# Editing a nanobody against a Rhodococcus transglycosylase domain

One helical tyrosine stood out on the target, a transglycosylase SLT domain-containing protein from Rhodococcus: all three CDR loops of the starting nanobody converged on it. Every structure and binding outcome here was computed rather than measured.

Target: MGDHADLAAGQIPPEFEKWLPLSAAQCRELCPAILAAQLKQESGFTVGLTSPSGAQGYAQFLPGTWASYGYPVDEAGQVTGPAGAGDPNDVGDAVMAQGRYNCAVADTLRPGIESGAISGDPVALMLAGYNAGPGAVQQFGGTPPYAETQNYVTTITGTAAAYDLAR

Starting nanobody: QVQLVESGGGLVQAGGTLKLSCAASGSMAGLLGLAWYRQAPGKQRELVASILTARLTIYADSVKGRFTISKDNAENTLYLRMNSLKPEDTAVYYCKALDHPYFEDTHYWGQGTQVTVSS

Structure prediction before any mutation:
């Protein structure tokens, strides 16, 4: 993924703007445009969503994943309470958890990418792991052959590129 | 399926050191949210430490500076090194991991290992 400069004003709801760069700083695979595109895909920036599978909030976390990665944060993005105590419908909590979980997935996949056991662009692979789990990416040595996961990755990377171009 | 098995617990005097191990039956490399929890009698299970990312490890305030969580993917083992133990650290210690297969999440818990700290 190339240089992911700041998003242009008006492309996302204003309450998300401060959180994207804070969350993107959590690992090198992230940038504000990717996080914004992922949030658009997951929830359309809509508060209070619960999917049929039980995924919750702006970044559509399953409850069990939120129990491990959903922390409350302060205005600087620093953890202020116990695991799972964050609110998936709070913008700060959700966007920081989004970045945290993406980075955990990226960390998990990095050795296989470096050895050549996993093929593909590291950002695309991280997104595939966010959607399908990093185990599936490891098992198939790349983006799994799941139509939903492939569409998820393609949509998010395409949307992120459009955000960069609209600047 | 992954099975997690804790070991290394026991009786130790206050101020002592223990190292807990959590061996995984399958590969630990694909598991997320690697953590130690503990439960004292009559209390709720609480987080002790978790490795969230390569850059982020979380500790309960009560153990900061005394406990260190680490993992060894080659050994499929998660560790908790506990220094300067206090009677308040007496609890059953559990290993936990998260697996996120396609649109599901699964928590794996070990059976626990007893740590008893005498004054």
């Amino acid at each position: 993924m190339g240089d992911h400069a700041d998003l242009a004003a008006g492309q996302i709801p204003p309450e998300f703007e401060k959180w994207l760069p804070l969350s993107a700083a959590q690992c090198r695979e992230l940038c504000p445009a990717i996080l914004a595109a992922q949030l658009k895909q997951e929830s359309g920036f809509t508060v209070g969503l619960t999917s049929p599978s039980g995924a919750q909030g702006y970044a559509q976390f399953l409850p069990g994943t939120w129990a491990s990665y959903g922390y409350p944060v302060d205005e600087a993005g620093q953890v202020t309470g116990p695991a799972g105590a964050g609110d998936p419908n709070d913008v700060g909590d959700a966007v920081m958890a989004q970045g945290r979980y993406n980075c955990a997935v990226a960390d998990t996949l990095r050795p296989g990418i470096e050895s050549g056991a996993i093929s593909g662009d590291p950002v695309a692979l991280m997104l595939a792991g966010y959607n399908a789990g990093p185990g599936a990416v490891q098992q198939f040595g790349g983006t799994p052959p799941y139509a939903e996961t492939q569409n998820y990755v393609t949509t998010i990377t395409g949307t992120a590129a459009a955000y960069d171009l609209a600047r | 399926q992954v099975q997690l098995v804790e070991s290394g617990g026991g009786l130790v005097q206050a101020g002592g050191t223990l190292k807990l191990s959590c061996a995984a039956s399958g590969s630990m490399a694909g598991l997320l949210g690697l953590a130690w929890y503990r439960q004292a009698p009559g209390k709720q299970r609480e987080l002790v430490a978790s490795i969230l990312t390569a850059r982020l490890t979380i500790y309960a305030d009560s153990v900061k500076g005394r406990f260190t969580i680490s993992k060894d993917n080659a050994e499929n083992t998660l560790y908790l090194r506990m220094n300067s133990l206090k009677p308040e650290d007496t609890a059953v210690y559990y290993c936990k991991a998260l697996d996120h297969p396609y649109f599901e999440d699964t928590h794996y818990w070990g059976q626990g290992t007893q740590v008893t700290v005498s004054s």

That tyrosine was Tyr69, counting sequentially along each chain with no antibody numbering scheme. Each design edited the current lead, initially the starting nanobody.

## Gly33→Pro + Tyr102→Phe

In CDR1, Gly33 hydrogen-bonded through its backbone to target Tyr69. In CDR3, Tyr102 packed against target Ala132 and Tyr146, sharing a backbone hydrogen bond with the former. The prediction came back far worse, with no reliable pose. Proline lacks an amide hydrogen and may have disrupted the Tyr69 bond, but the edits were not separated.

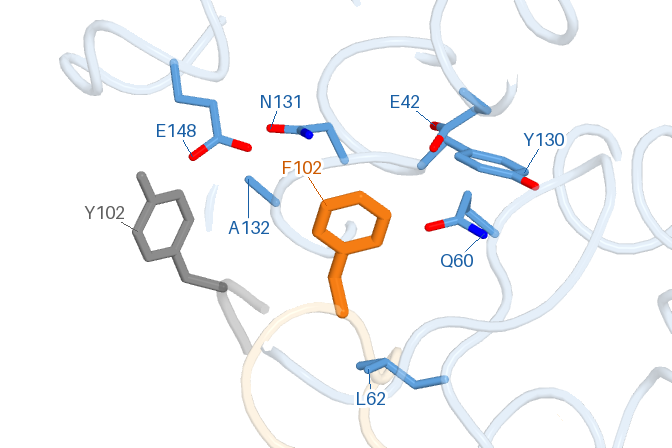
Tyr102→Phe on the earlier pose, with the old side chain gray, the new one orange and target residues, including Ala132 and Glu148, blue. Here and below, any dashes link polar atoms that lie close in one sampled model; a bond that most other predictions lack is treated as absent in the text.

## Leu31→Ile + Ser50→Arg

Leu31 grazed target Thr108, and Ser50, in CDR2, grazed target Tyr71. Modelled with the target, the variant seemed a far weaker binder and found no convincing placement. Arginine may have been too bulky, though isoleucine could also have disturbed CDR1.

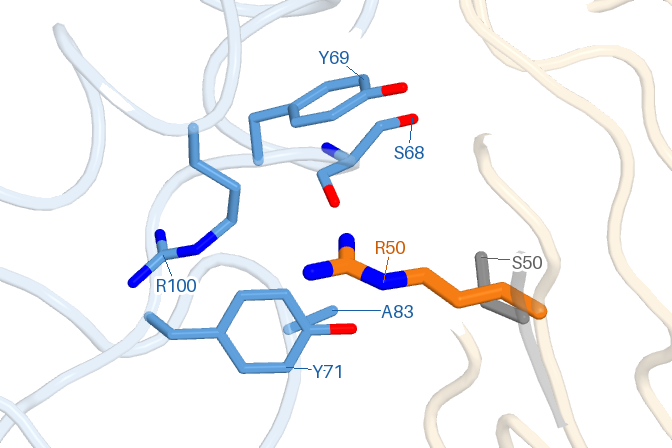
Ser50→Arg on the earlier pose, near target Ser68, Tyr69 and Tyr71.

## Asp105→Tyr

Asp105 in CDR3 lay against target Leu62 and Gly64, hydrogen-bonding to the Gly64 and Thr65 backbone and the Thr65 side chain. Against the current lead, tyrosine was predicted to make a far poorer binder. It covered target Leu62, Pro63 and Gly64 but made none of those bonds. A carboxylate suits the exposed amides at the start of a helix, and ring packing was probably no substitute.

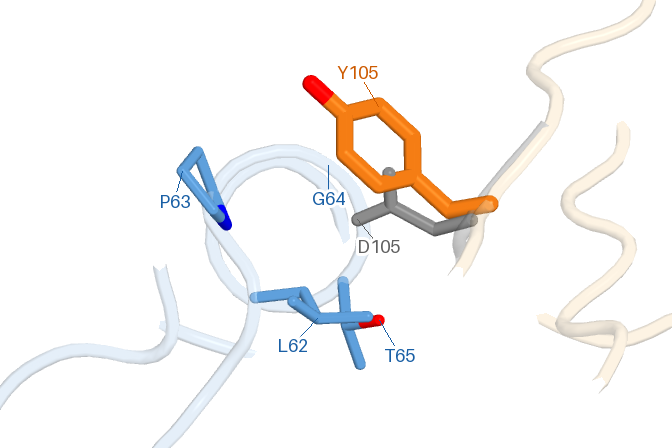
Asp105→Tyr beside target Leu62, Pro63, Gly64 and Thr65.

## Ala29→Leu + Gly33→Asp

Ala29 in CDR1 brushed target Thr108 and Gln138, while Gly33 bonded to target Tyr69. With these edits, predicted binding weakened sharply and the pose became uncertain. I suspect a charged side chain fitted badly so near Tyr69, but leucine may share the blame.

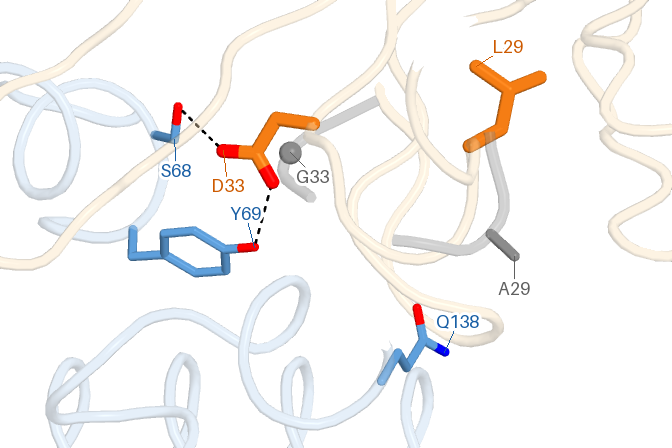
Ala29→Leu + Gly33→Asp with target Ser68, Tyr69 and Gln138.

## Ser50→Leu

This edit changed only Ser50, at the edge of target Tyr71. I would sum up the prediction as much worse. No dependable pose emerged, as with the arginine design, suggesting that this position had little room for a large side chain.

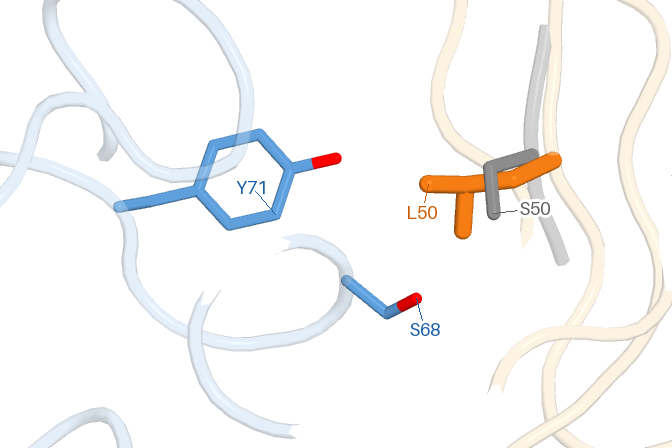
Ser50→Leu on the earlier pose, near target Ser68 and Tyr71.

## Ala29→Arg + Leu52→Ile

Ala29 skimmed target Thr108 and Gln138. Leu52 in CDR2 nestled among target Tyr69, Tyr71 and Arg100, its backbone bonded to Tyr69. Were these edits adopted, the expected hold would be far weaker. The pose was unresolved, so poor packing by the β-branched isoleucine is only one possibility.

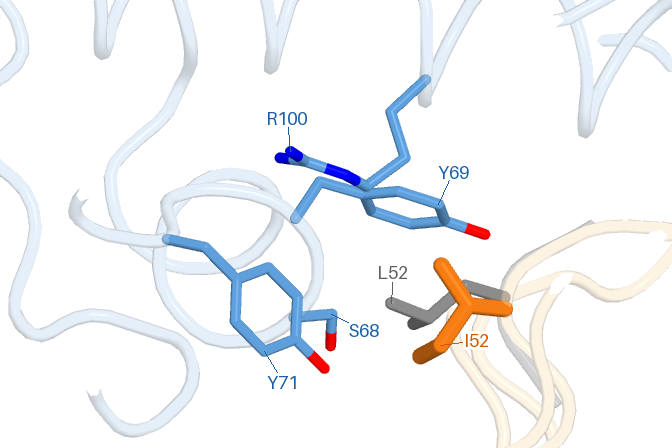
Leu52→Ile among target Tyr69, Tyr71 and Arg100.

## Leu52→Phe + Ile58→Thr

Leu52 occupied that same tyrosine patch, and nearby Ile58 rested on target Tyr71 and Val79. The computed result was worse than the current lead. Phe52 kept the packing but lost the Tyr69 bond, while Thr58 hydrogen-bonded to Tyr71 and left Val79. Binder Ala54 also lost its bond to target Asp107, suggesting that CDR2 had shifted.

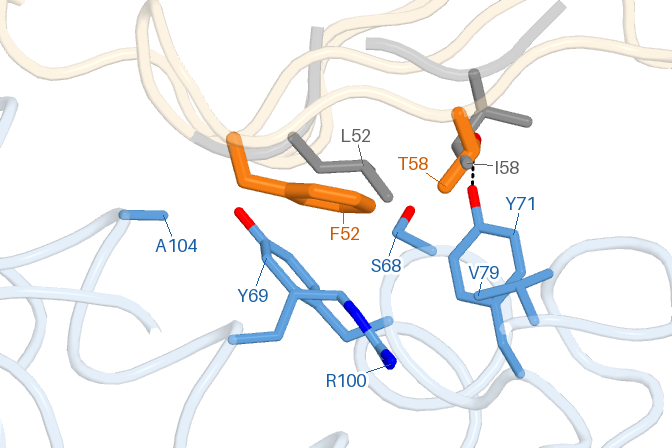
Leu52→Phe + Ile58→Thr with target Tyr69, Tyr71, Val79 and Arg100.

## Pro101→Glu + Tyr102→Asn

In CDR3, Pro101 just reached target Ala132, while Tyr102 lay against target Ala132 and Tyr146. The modelled variant appeared to bind more strongly and became the current lead. Asn102 kept the backbone bond to Ala132 and hydrogen-bonded to Tyr146, whereas Glu101 made only glancing contacts. Binder Phe103 gained packing against Ala132 and Tyr146, so the pair may have let its ring settle better.

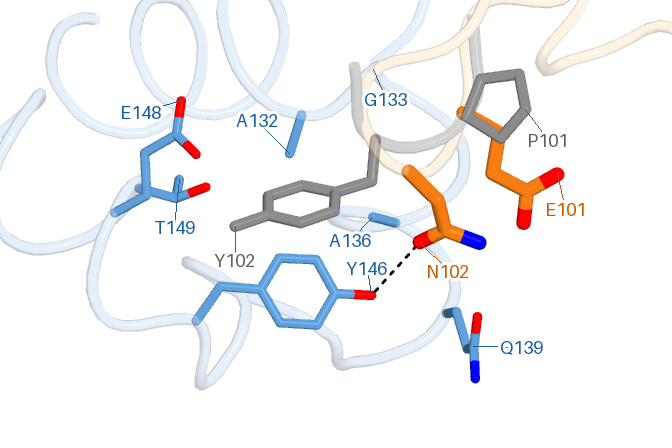
Pro101→Glu + Tyr102→Asn near target Ala132, Gly133 and Tyr146.

## Ala29→Trp + Ile58→Lys

Ala29 lightly touched target Thr108 and Gln138, and Ile58 covered target Tyr71 and Val79. Relative to the new lead, the edits were predicted to leave a much poorer binder. Trp29 reached target Gly135, but Lys58 scarcely met its old partners and binder Leu52 left target Arg100. Lost CDR2 packing plausibly outweighed any gain in CDR1.

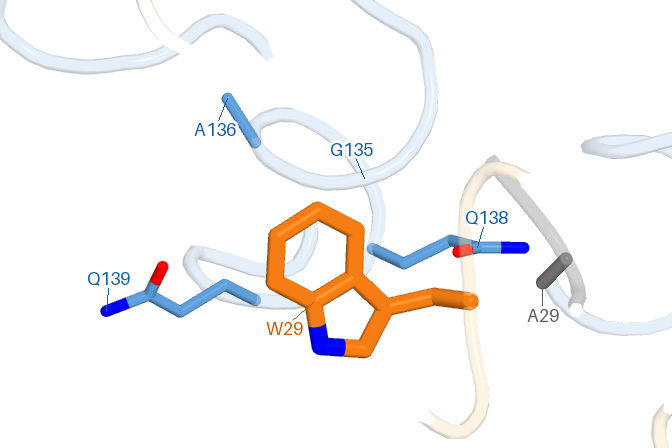
Ala29→Trp near target Gly135 and Gln138, with the old binder laid onto the new pose.

## Thr53→Arg + Phe103→Thr

Thr53 in CDR2 sat against target Arg100, Cys103 and Ala104, and Phe103 against target Asn131, Ala132, Tyr146 and Glu148. With both replaced, computed binding fell steeply and no credible pose remained. Crowding by arginine or loss of the aromatic ring could each explain it.

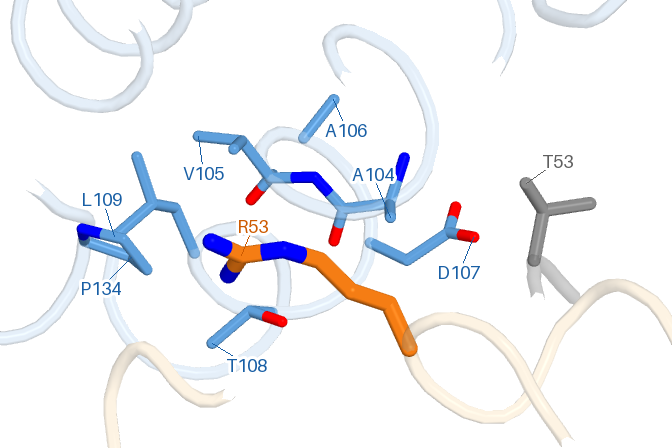
Thr53→Arg on the earlier pose, near target Ala104, Asp107 and Thr108.

## Gly30→Ser + His107→Asp

Gly30 in CDR1 brushed target Thr108, Pro134 and Gln138. His107 in CDR3 packed against target Gly64 and bonded to its backbone. In a word, the prediction was better, and both edits were carried forward. Ser30 made only light contacts and the binder's new Asp107 lost the Gly64 bond, but binder Ala29 gained a backbone hydrogen bond to target Gln138. CDR1 may have seated better, though neither edit can be credited alone.

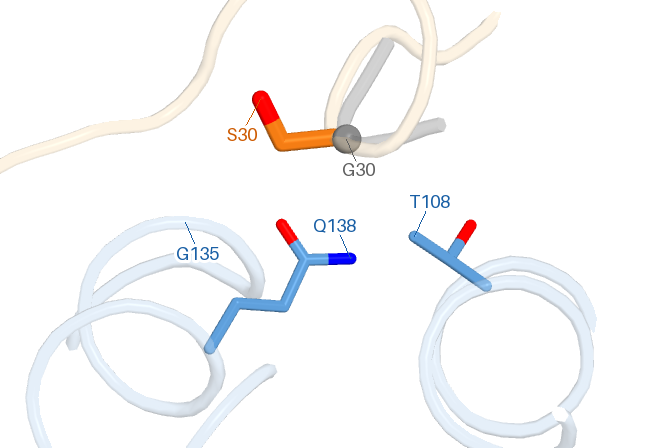
Gly30→Ser beside target Thr108, Gly135 and Gln138.

## Leu52→Met + Leu56→Gln

Both CDR2 leucines touched target Arg100, and Leu52 also engaged target Tyr69 and Tyr71. Adopting the pair was predicted to loosen the hold. Gln56 hydrogen-bonded to target Gln26, but Met52 lost the backbone bond to Tyr69. Phenylalanine had lost it too, so leucine's shape may position that backbone.

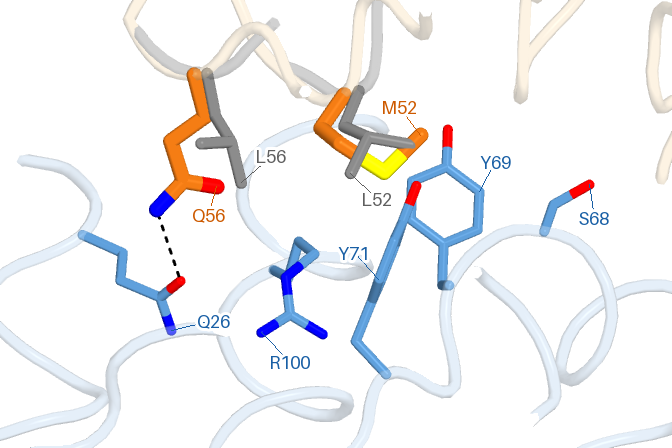
Leu52→Met + Leu56→Gln with target Gln26, Tyr69, Tyr71 and Arg100.

## Leu32→Ile

Leu32 in CDR1 fitted among target Tyr101, Ala104 and Pro134. The computed comparison came out worse. Ile32 packed against target Tyr69 and Tyr101 but gave up Ala104 and Pro134, probably because branching nearer the backbone filled the hollow less well.

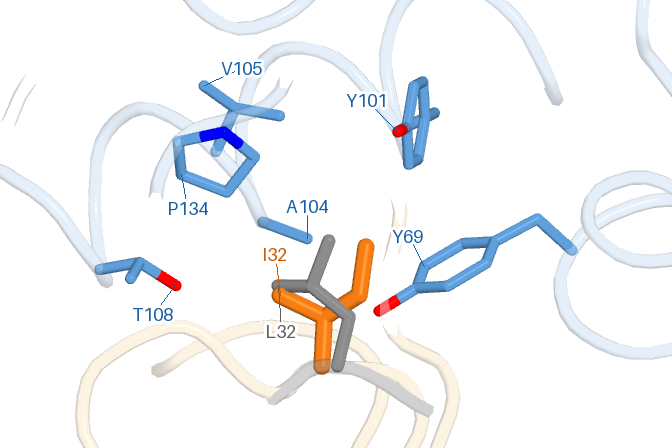
Leu32→Ile among target Tyr69, Tyr101, Ala104 and Pro134.

## Ser30→Thr + Leu31→Ile

Both residues grazed target Thr108, and Ser30 also skirted target Pro134, Gly135 and Gln138. In the model, this variant looked a far weaker binder. Thr30 retained only a touch on Gln138, Ile31 had no steady contact, and binder Ala29 lost its Gln138 bond. Adjacent β-branched residues may have distorted the loop.

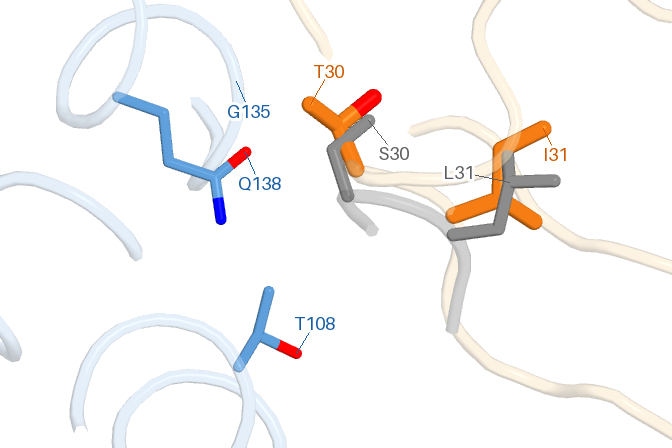
Ser30→Thr + Leu31→Ile near target Thr108, Gly135 and Gln138.

## Ser30→Gly + Gly33→Ala

Ser30 lay loosely near target Gly135 and Gln138, while Gly33 bonded to target Tyr69. Against the current lead, a far poorer binder was predicted. Yet Ala33 kept that bond and added packing on Tyr69, and Gly30 lost only a faint contact with Gly135. The contacts did not explain so large a drop.

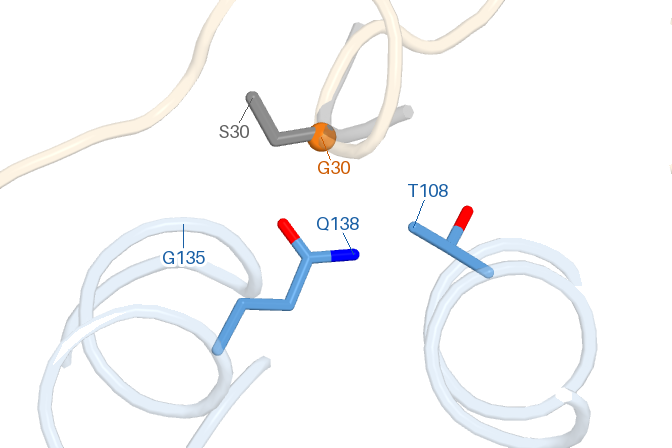
Ser30→Gly beside target Thr108, Gly135 and Gln138.

## Ala54→Asn

Ala54 in CDR2 hydrogen-bonded through its backbone to target Asp107. With asparagine, modelled binding weakened greatly. No trustworthy pose was available to show why, though asparagine may favor a different shape for this turn.

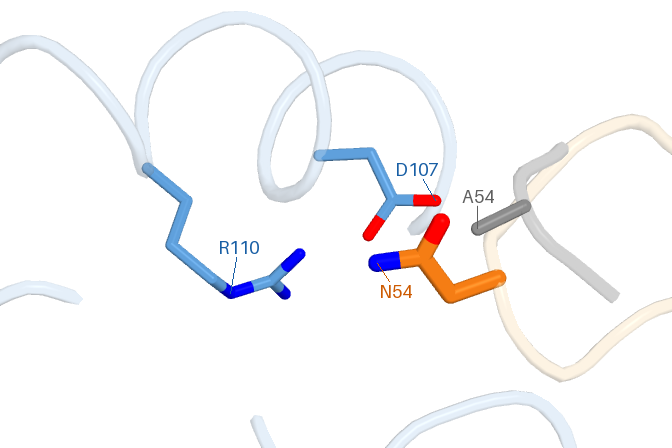
Ala54→Asn near target Asp107 and Arg110.

## Ala54→Glu

The same alanine, with its backbone bond to target Asp107, now became glutamate. My one-word summary of the prediction would be better, and this became the current lead. Glu54 kept the bond, packed against that aspartate and formed a salt bridge with target Arg110. The bridge presumably outweighed repulsion from the aspartate, using a charge and reach that asparagine lacked.

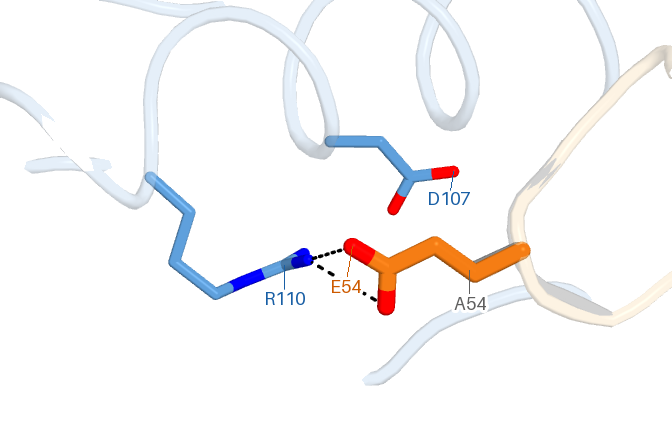
Ala54→Glu near target Asp107 and Arg110.

## Leu31→Met + Leu32→Phe

Leu31 brushed target Thr108, and Leu32 by now touched target Tyr69, Tyr101, Ala104 and Pro134. Were this pair kept, the target would be expected to be held more weakly. Phe32 added target Val105, but Met31 made no lasting contact, binder Ala29 lost its bond to target Gln138, and binder Leu98 left Tyr69. The larger ring may have displaced its neighbors.

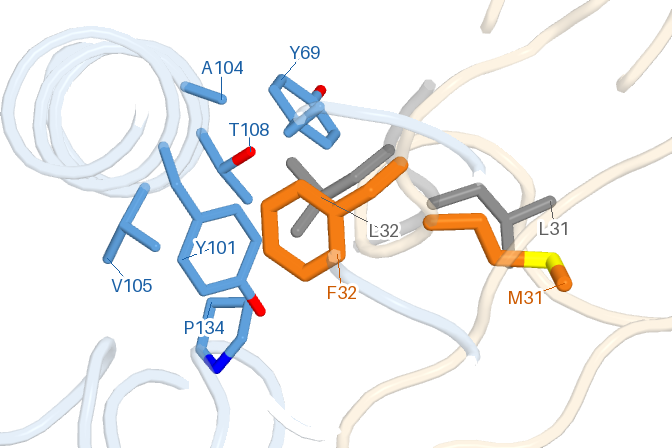
Leu31→Met + Leu32→Phe with target Tyr69, Tyr101, Val105 and Pro134.

## Gly30→Ser + Ala54→Glu + Pro101→Glu + Tyr102→Asn + His107→Asp

The best design carried these five edits. It was predicted to bind far better than the start, with a confidently modelled interface.

Final nanobody: QVQLVESGGGLVQAGGTLKLSCAASGSMASLLGLAWYRQAPGKQRELVASILTERLTIYADSVKGRFTISKDNAENTLYLRMNSLKPEDTAVYYCKALDHENFEDTDYWGQGTQVTVSS

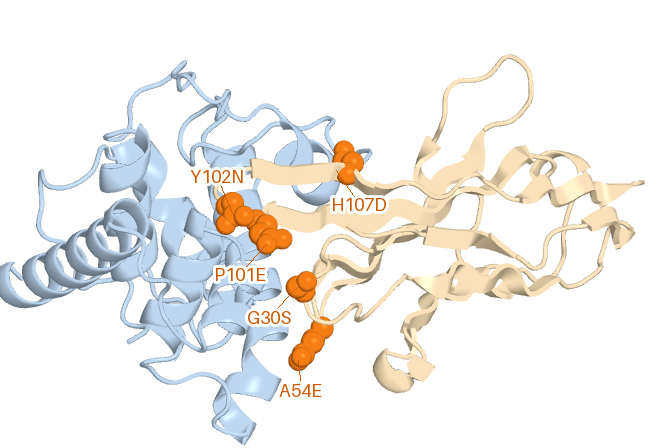
The final complex, with the target pale blue, the binder pale orange and side chains that differ from the start as orange spheres.

The predictions favored keeping the core: binder Gly33 and Leu52 for backbone bonds to target Tyr69, Leu32 in the hydrophobic hollow, and Asp105 against target Gly64 and Thr65. Compact Thr53, hydrophobic Ile58 and aromatic Phe103 also carried the binder's interface, though they were edited only in pairs.

At the rim, the predictions favored polar side chains, most clearly glutamate at binder position 54, within reach of target Arg110. The binder's Glu101 with Asn102, and Ser30 with Asp107, were supported only as pairs. The models argued against bulk at binder position 50, asparagine at 54, trading the carboxylate at 105 for a ring, and, mostly on paired evidence, replacing Gly33 or the leucines at 31, 32 and 52, even with close relatives.